# Nanobody binding to a bacterial PepSY domain-containing protein

Target, a bacterial PepSY domain-containing protein (possibly one domain of it): MKITTSIFIGFMLFASQAVALSKSDVRKIIKEAYPGARISEVEKETYKGEKIYEVDFRHDGNRLEAIIGLDGSIIKVDIDD

Starting nanobody, numbered sequentially along the chain: QVQLQESGGGSVQAGGSLRLSCVASGSTRPLLVMDWYRQAPGKQRELVAGIYSFGLTNYGDFVKGRFTISRDNAKNTVYLQMDSLKPEDTAVYYCAAAGPVRSPGSYDYWGHGTQVTVSS

Co-folded model of the target and the binder:
């Protein structure tokens, strides 16, 4: 006689929670805002006490550095020459 | 100049459904975010649901599971399917949109709003 025990995990644990943007999502945002961008680095950092993404990329012959909020807002872009 | 126009609001009985639409006109490119907010009398405006141009969604904790946001980038249109409506969902619903360059949490454009009324 076989006894099979099934454990049902509560559905509420998998309800949609707020999902922070991934580095891949951040790349999509930069490529949408800067068509043809060549991204070299995406890192989580701290800027003025807040968690952000820092993105290094090239676009139209410039080296650029963008500060991106966790909601995908491009807060600042500097030319890094 | 981008203009946002909501439609689909109205009155329904509790347990009913409504589908809101918001069309962005005047944009030459997809907006990064197109989001729904609501404001009930005496309350602050609050996020209902949001969607990015690449399809990622988020929901306010109170409406998750009952509402579904979707978007058609070719039509610059965002939709809010609202099911299992409750009287506390009664509010003016606003469409908001932004391009990628912005302050965190800000929007470039707001619609005029559409009234949703849910009766007991």
């Amino acid at each position: 006689m076989k006894i099979t025990t099934s454990i049902f995990i509560g559905f509420m644990l998998f309800a949609s929670q707020a999902v922070a943007l991934s580095k891949s999502d951040v790349r999509k945002i930069i490529k949408e805002a800067y068509p043809g961008a060549r991204i070299s680095e995406v890192e989580k950092e701290t800027y003025k006490g807040e968690k952000i993404y820092e993105v290094d990329f090239r676009h139209d012959g410039n080296r650029l550095e963008a500060i991106i909020g966790l909601d995908g807002s491009i807060i600042k872009v500097d030319i890094d020459d | 100049q981008v203009q946002l126009q909501e439609s689909g609001g109205g009155s329904v009985q509790a347990g009913g459904s409504l589908r809101l639409s918001c069309v962005a006109s005047g944009s030459t490119r997809p907006l990064l975010v197109m989001d729904w907010y609501r404001q009930a009398p005496g309350k602050q405006r609050e996020l209902v649901a949001g969607i990015y141009s690449f399809g990622l969604t988020n929901y306010g904790d109170f409406v998750k599971g009952r509402f579904t946001i979707s978007r058609d980038n070719a039509k610059n249109t965002v939709y809010l399917q609202m099911d299992s409506l409750k009287p506390e969902d009664t509010a003016v619903y606003y469409c908001a949109a932004a391009g990628p360059v912005r302050s965190p949490g800000s929007y470039d454009y707001w619609g005029h709003g559409t009234q949703v009324t849910v009766s007991s």

All structures and changes in binding described here came from computer prediction, not from laboratory measurement.

## CDR2 beside the target's D25

Predicted affinity after L56->K stood above that of the starting design. In the binder's CDR2, L56 had only grazed the target's L21 and D25, whereas lysine lay against L21 and formed a salt bridge with D25. Its long chain and charged tip probably suited this mixed hydrophobic and acidic spot. Elsewhere, the binder's N58 reached the target's V19, and V101 lost touch with the target's I74. K56 was carried forward.

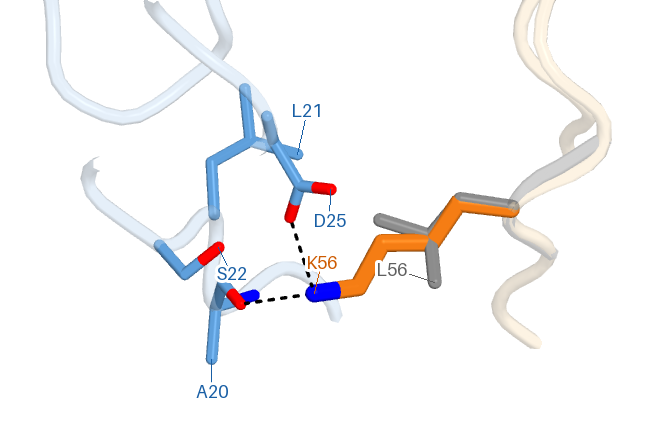
L56->K near the target's L21 and D25, with the old side chain gray, the new one orange and target residues blue. Only one of the repeated predictions is pictured each time, with dashes for its possible hydrogen bonds; a bond that most other predictions lack is treated as absent in the text.

## CDR1 and the CDR3 loop

It seemed that L32->M/P104->Y left predicted affinity about where it was. M32 in CDR1 kept leucine's contact with the target's I29 and added E32. Y104 in CDR3 extended beyond proline's partner, the target's I75, to F11, G69, L70 and D71. The pose shifted and the binder's V101 regained I74, but R102 lost its salt bridge with D71, perhaps offsetting the gains. Neither edit was kept at this point.

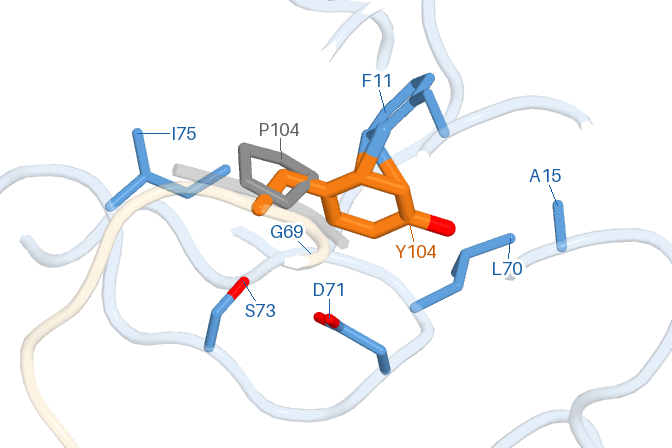
P104->Y with the target's F11, G69, L70, D71 and I75.

L32->M/S103->P/P104->Y, applied to the best design so far, yielded a binder predicted to be tighter. M32 again met the target's I29 and E32, and Y104 lay against G69, L70 and D71. The pose shifted, K56 settled closer against D25, V101 regained I74 and R102 lost its salt bridge. Only S103->P distinguished this variant from the previous one, yet proline, like serine, merely brushed the target's S73. It may have helped by stiffening CDR3. All three edits were carried forward.

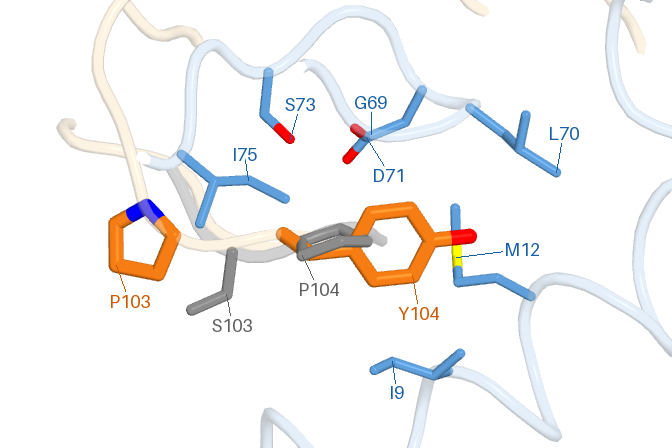
S103->P and P104->Y near the target's G69, L70, D71, S73 and I75.

## Along the target's helix and the D71 to I74 stretch

Following Y52->F/F54->L, predicted binding was greatly reduced. The binder's Y52 had touched the target's L21 and D71 and hydrogen-bonded to the D71 backbone, while F54 had covered D25, K28 and I29 on the helix. The edits removed a hydroxyl and an aromatic ring. The complex could not be modelled reliably, and this variant alone could not show which loss mattered. Both edits were dropped.

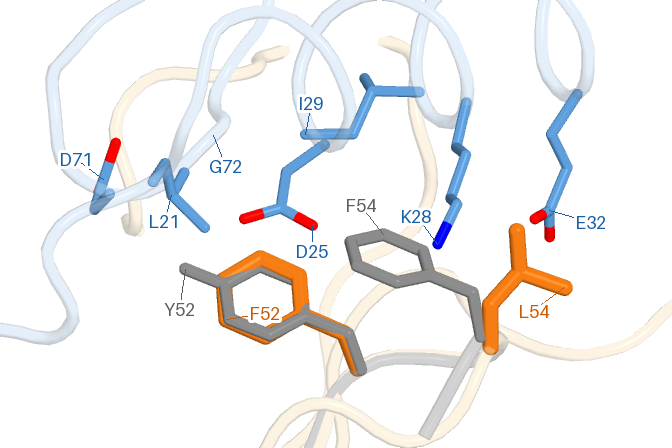
Y52->F and F54->L, laid onto the earlier pose, with the target's L21, D25, K28, I29 and D71.

Predicted affinity after S53->G/R102->Y stood far below that of the best design so far. The binder's S53 had hydrogen-bonded to the target's E32, which a glycine has no side chain to do. R102 had rested against S73 and hydrogen-bonded to the backbones of D71 and I74. With no dependable pose, either edit could have been responsible, and neither was kept.

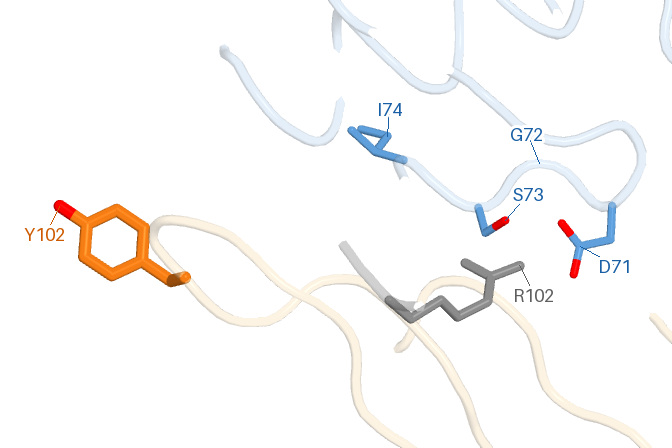
R102->Y, laid onto the earlier pose, beside the target's D71, S73 and I74.

P30->I appeared to leave predicted affinity essentially unchanged. Proline and isoleucine at this CDR1 position both made only glancing contact with the target's E32. The pose moved and the binder's Y104 lost the target's L70, without evident cost. Position 30 seemed peripheral, and P30 stayed.

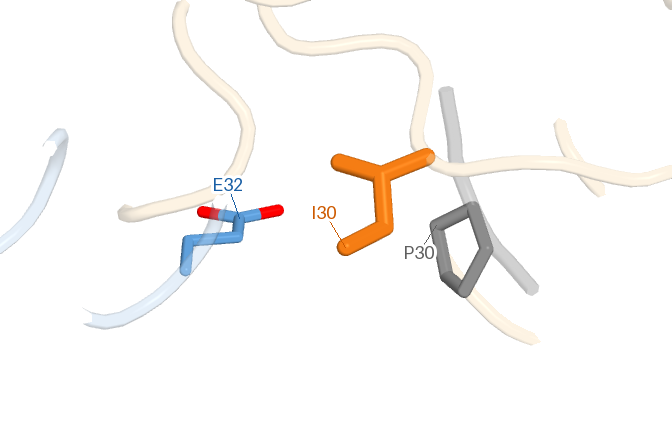
P30->I next to the target's E32.

P30->V/F54->V yielded a much looser binder in the prediction, and no trustworthy pose. Since position 30 had accepted the similar isoleucine, F54->V was the likelier cause. A short, branched valine probably could not span the target's D25, K28 and I29 as the ring had. The variant was set aside.

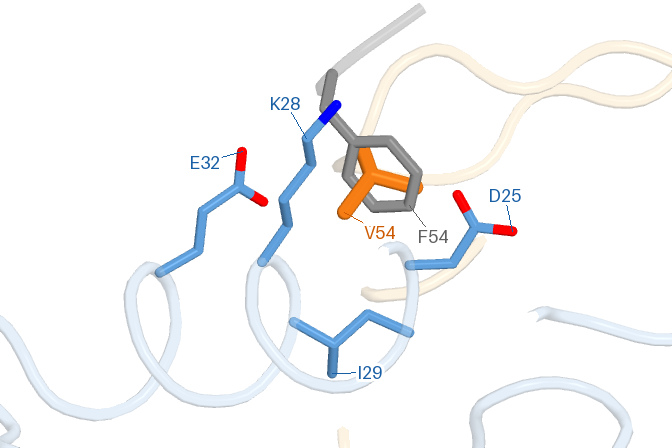
F54->V against the target's D25, K28, I29 and E32.

Following P100->L, computed binding fell sharply. In CDR3, P100 had sat against the target's A33 and shared a backbone hydrogen bond with I74. The new placement was uncertain, but leucine is bulkier and leaves the backbone freer, so it may have crowded the site or disturbed that pairing. P100 was retained.

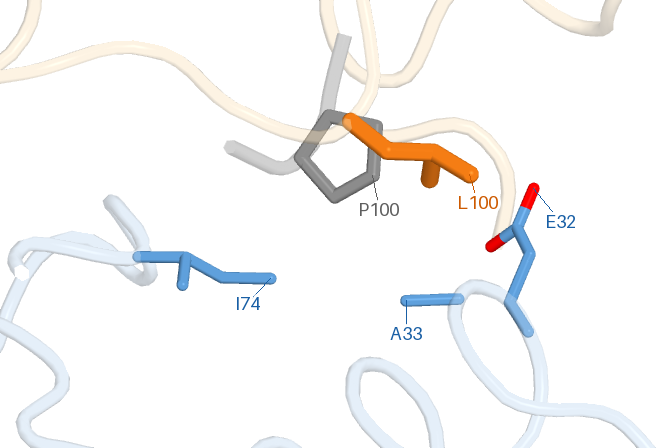
P100->L near the target's E32, A33 and I74.

Modelled affinity after R102->Y alone stood far below that of the best design so far, with no credible pose. This edit was therefore sufficient for a large loss without S53->G. Tyrosine could in principle keep the backbone bond to the target's I74, but its rigid, neutral ring was probably a poor substitute for a flexible, positive hydrogen-bond donor beside D71 and S73. R102 stayed.

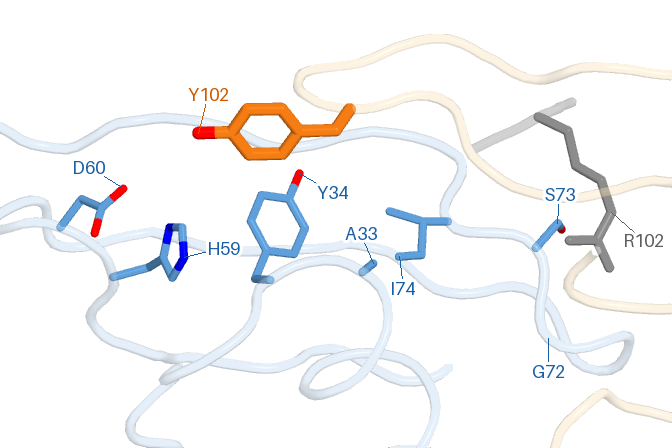
R102->Y, laid onto the earlier pose, with the target's G72, S73 and I74.

It seemed that F54->V/N58->Q/G105->N left predicted affinity much lower. Besides F54's hold on the helix, the edits put at risk N58's contact with the target's V19 and G105's backbone hydrogen bond to D71. No reliable pose emerged. F54->V had already featured in a large loss, so little could be concluded about the other two edits, and none was kept.

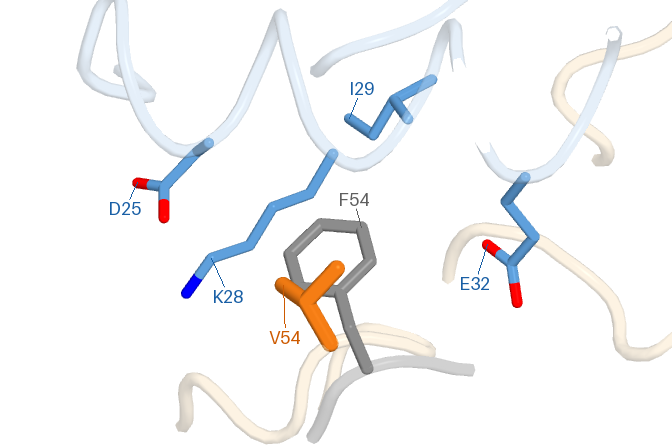
F54->V beside the target's D25, K28, I29 and E32.

P30->V/S53->G gave a binder predicted to be far looser, and its placement was unresolved. P30 had hardly touched the target's E32, while S53 had hydrogen-bonded to it. Given the tolerance for isoleucine at position 30, loss of the serine hydroxyl or added flexibility in CDR2 was the more plausible explanation. Both edits were discarded.

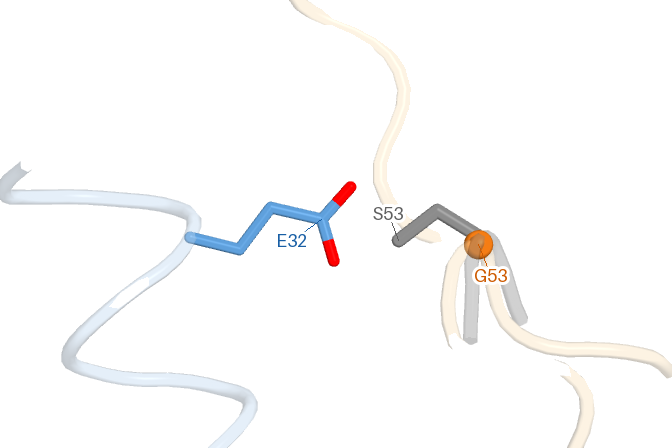
S53->G next to the target's E32.

## Position 52 and the surrounding loops

Following Y52->F/Y59->F, predicted binding was enhanced. In a shifted pose, the binder's F52 gave up tyrosine's contact and hydrogen bond with the target's D71, kept L21 and gained V19 and G72. A nonpolar ring may have suited this hydrophobic patch better. Position 59 made no consistent target contact with either residue, though an indirect contribution could not be excluded. The result also pointed to F54->L as the likelier cause of the loss with Y52->F/F54->L. F52 and F59 were carried forward.

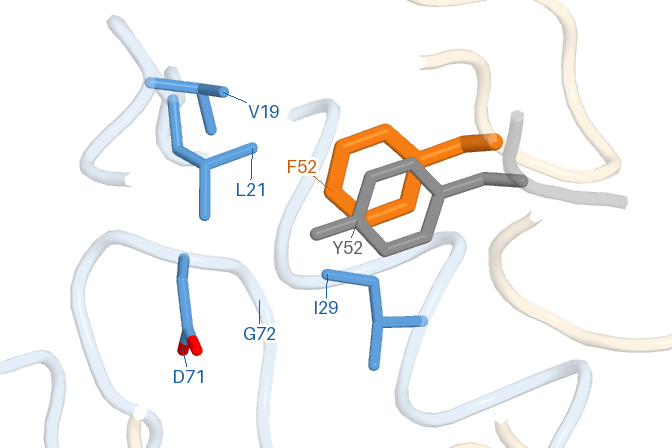
Y52->F among the target's V19, L21, D71 and G72.

Predicted affinity after F52->L/Y104->L stood below that of the best design so far. L52 only skimmed the target's L21, I29 and D71, where phenylalanine had lain against V19, L21 and G72. L104 kept G69 and I75 but lost D71. Both leucines seemed to cover less surface than the rings they replaced, although their separate effects were unknown. The aromatic residues stayed.

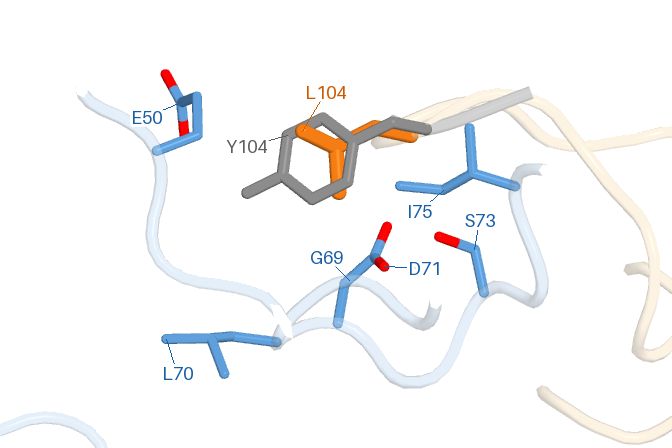
Y104->L with the target's G69, D71 and I75.

P100->V/P103->D appeared to leave predicted affinity far lower, and the binder could not be placed with confidence. P100 had contacted the target's A33 and I74, while P103 had only brushed S73. Replacing both prolines may have loosened CDR3, and aspartate brought a negative charge to a loop near the target's D71. The causes could not be separated, and the variant was dropped.

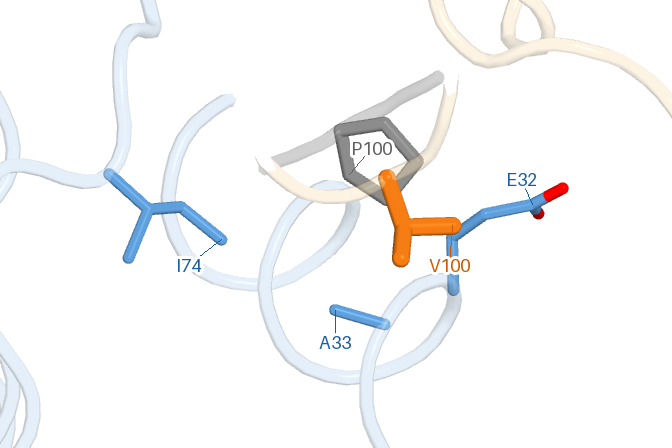
P100->V near the target's E32, A33 and I74.

## Positions facing the target's helix and their neighbors

S53->R, applied to the best design so far, yielded a much looser binder in the prediction. Arginine might have been expected to pair with the target's E32, serine's hydrogen-bond partner, but no convincing pose was found. The site probably needed a short donor and had little room for a long side chain, even one of complementary charge. S53 was retained.

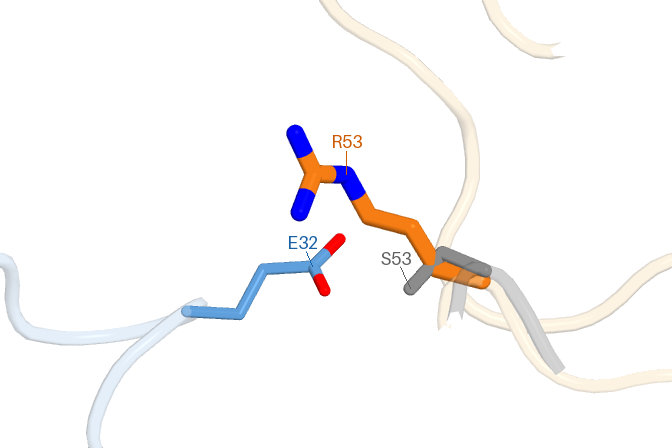
S53->R, laid onto the earlier pose, beside the target's E32.

Following S53->L/F54->L, modelled binding was greatly reduced and the pose was uncertain. Leucine at position 53 could not hydrogen-bond to the target's E32 through its side chain, and leucine at 54 offered no ring to lie across D25, K28 and I29. Either change could have weakened the hold on the helix, and neither was kept.

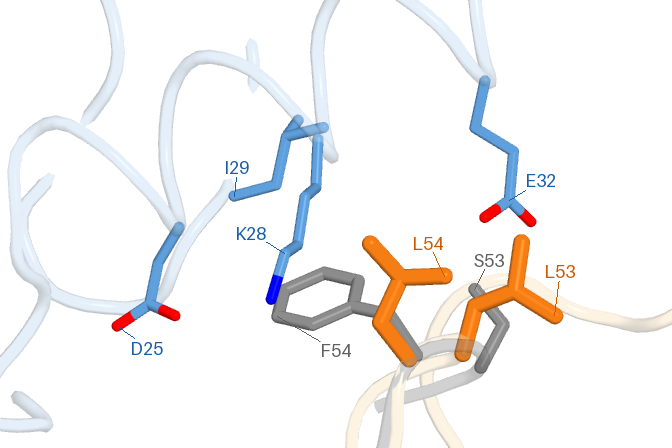
S53->L and F54->L, laid onto the earlier pose, with the target's D25, K28, I29 and E32.

Computed affinity after P30->D/F52->D stood far below that of the best design so far, with no dependable pose. Aspartate at 52 replaced the ring covering the target's V19, L21 and G72 with a charge that would be costly to bury. Aspartate at 30 might also have repelled the target's E32. The first seemed the larger disruption, but it was not isolated. Both were dropped.

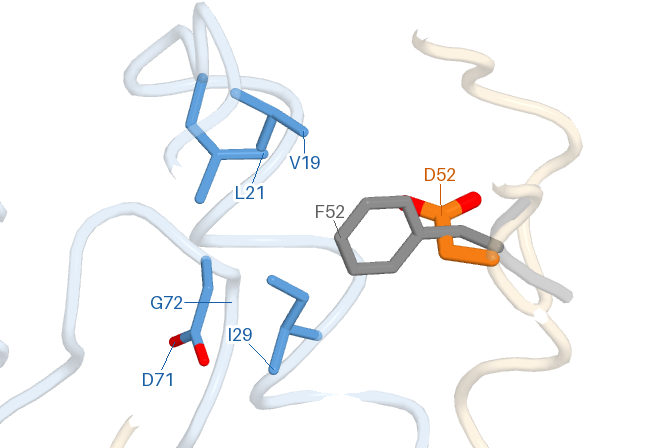
F52->D, laid onto the earlier pose, near the target's V19, L21, D71 and G72.

It seemed that S53->Y left predicted affinity much lower, and the complex could not be reliably modelled. Tyrosine has a hydroxyl, but holds it far from where serine had met the target's E32. Together with the arginine result, this suggested that size and reach mattered as well as hydrogen-bonding ability. S53 stayed.

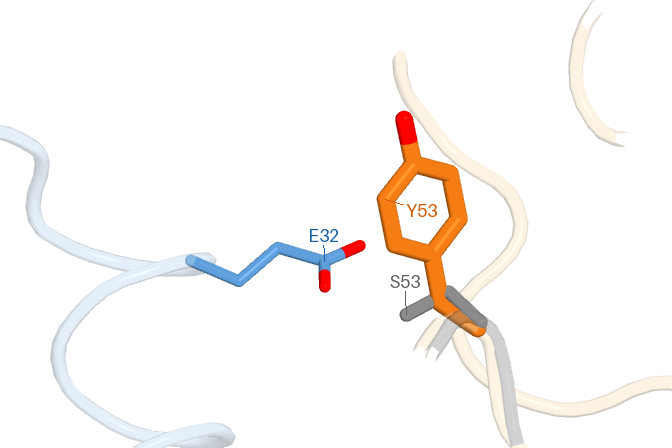
S53->Y, laid onto the earlier pose, next to the target's E32.

F54->L/P100->F/G105->R yielded a binder predicted to be far looser, with no credible placement. The edits removed the ring on the target's helix, added bulk where P100 had met A33 and I74, and put a large side chain on the glycine whose backbone had bonded to D71. Changes at 54 and 100 had already accompanied large losses, so the effect of G105->R remained unknown. None was kept.

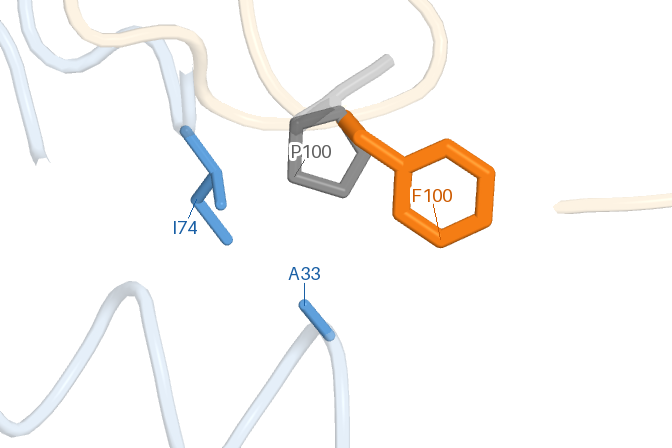
P100->F, laid onto the earlier pose, with the target's A33 and I74.

## The resulting interface

The best design overall carried L32->M/Y52->F/L56->K/Y59->F/S103->P/P104->Y. It was predicted to bind far better than the starting nanobody, with a confidently modelled interface.

Its sequence: QVQLQESGGGSVQAGGSLRLSCVASGSTRPLMVMDWYRQAPGKQRELVAGIFSFGKTNFGDFVKGRFTISRDNAKNTVYLQMDSLKPEDTAVYYCAAAGPVRPYGSYDYWGHGTQVTVSS

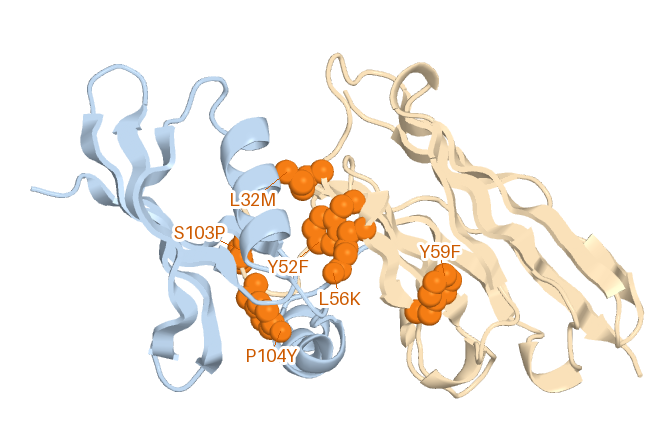
The final complex, with the target pale blue, the binder pale orange and side chains that differ from the start as orange spheres.

Along the target's helix, the predictions favored a small hydrogen-bond donor, S53, facing E32, and an aromatic F54 across D25, K28 and I29. The evidence for F54 came only from combined edits. They also favored the positive K56, which paired with D25 and in the final model hydrogen-bonded to the A20 backbone. The binder's M32 met I29 and E32, though its own benefit was not isolated. The target's V19, L21 and G72 appeared to suit a nonpolar ring at binder position 52, with N58 also touching V19.

Around the target's G69 to I75, the predictions favored a CDR3 that kept its backbone hydrogen bonds, from P100 and R102 to I74 and from G105 to D71. That meant a compact proline at 100 and arginine at 102, with V101 against I74. Proline at 103 probably supported the loop's shape, and Y104 covered G69, D71 and I75.

The clearest things to avoid, by these predictions, were bulky residues at 53, leucine at 100 and tyrosine at 102. Combined edits also argued against glycine at 53 and against replacing the rings at 52, 54 and 104 with smaller side chains, or with an acid at 52.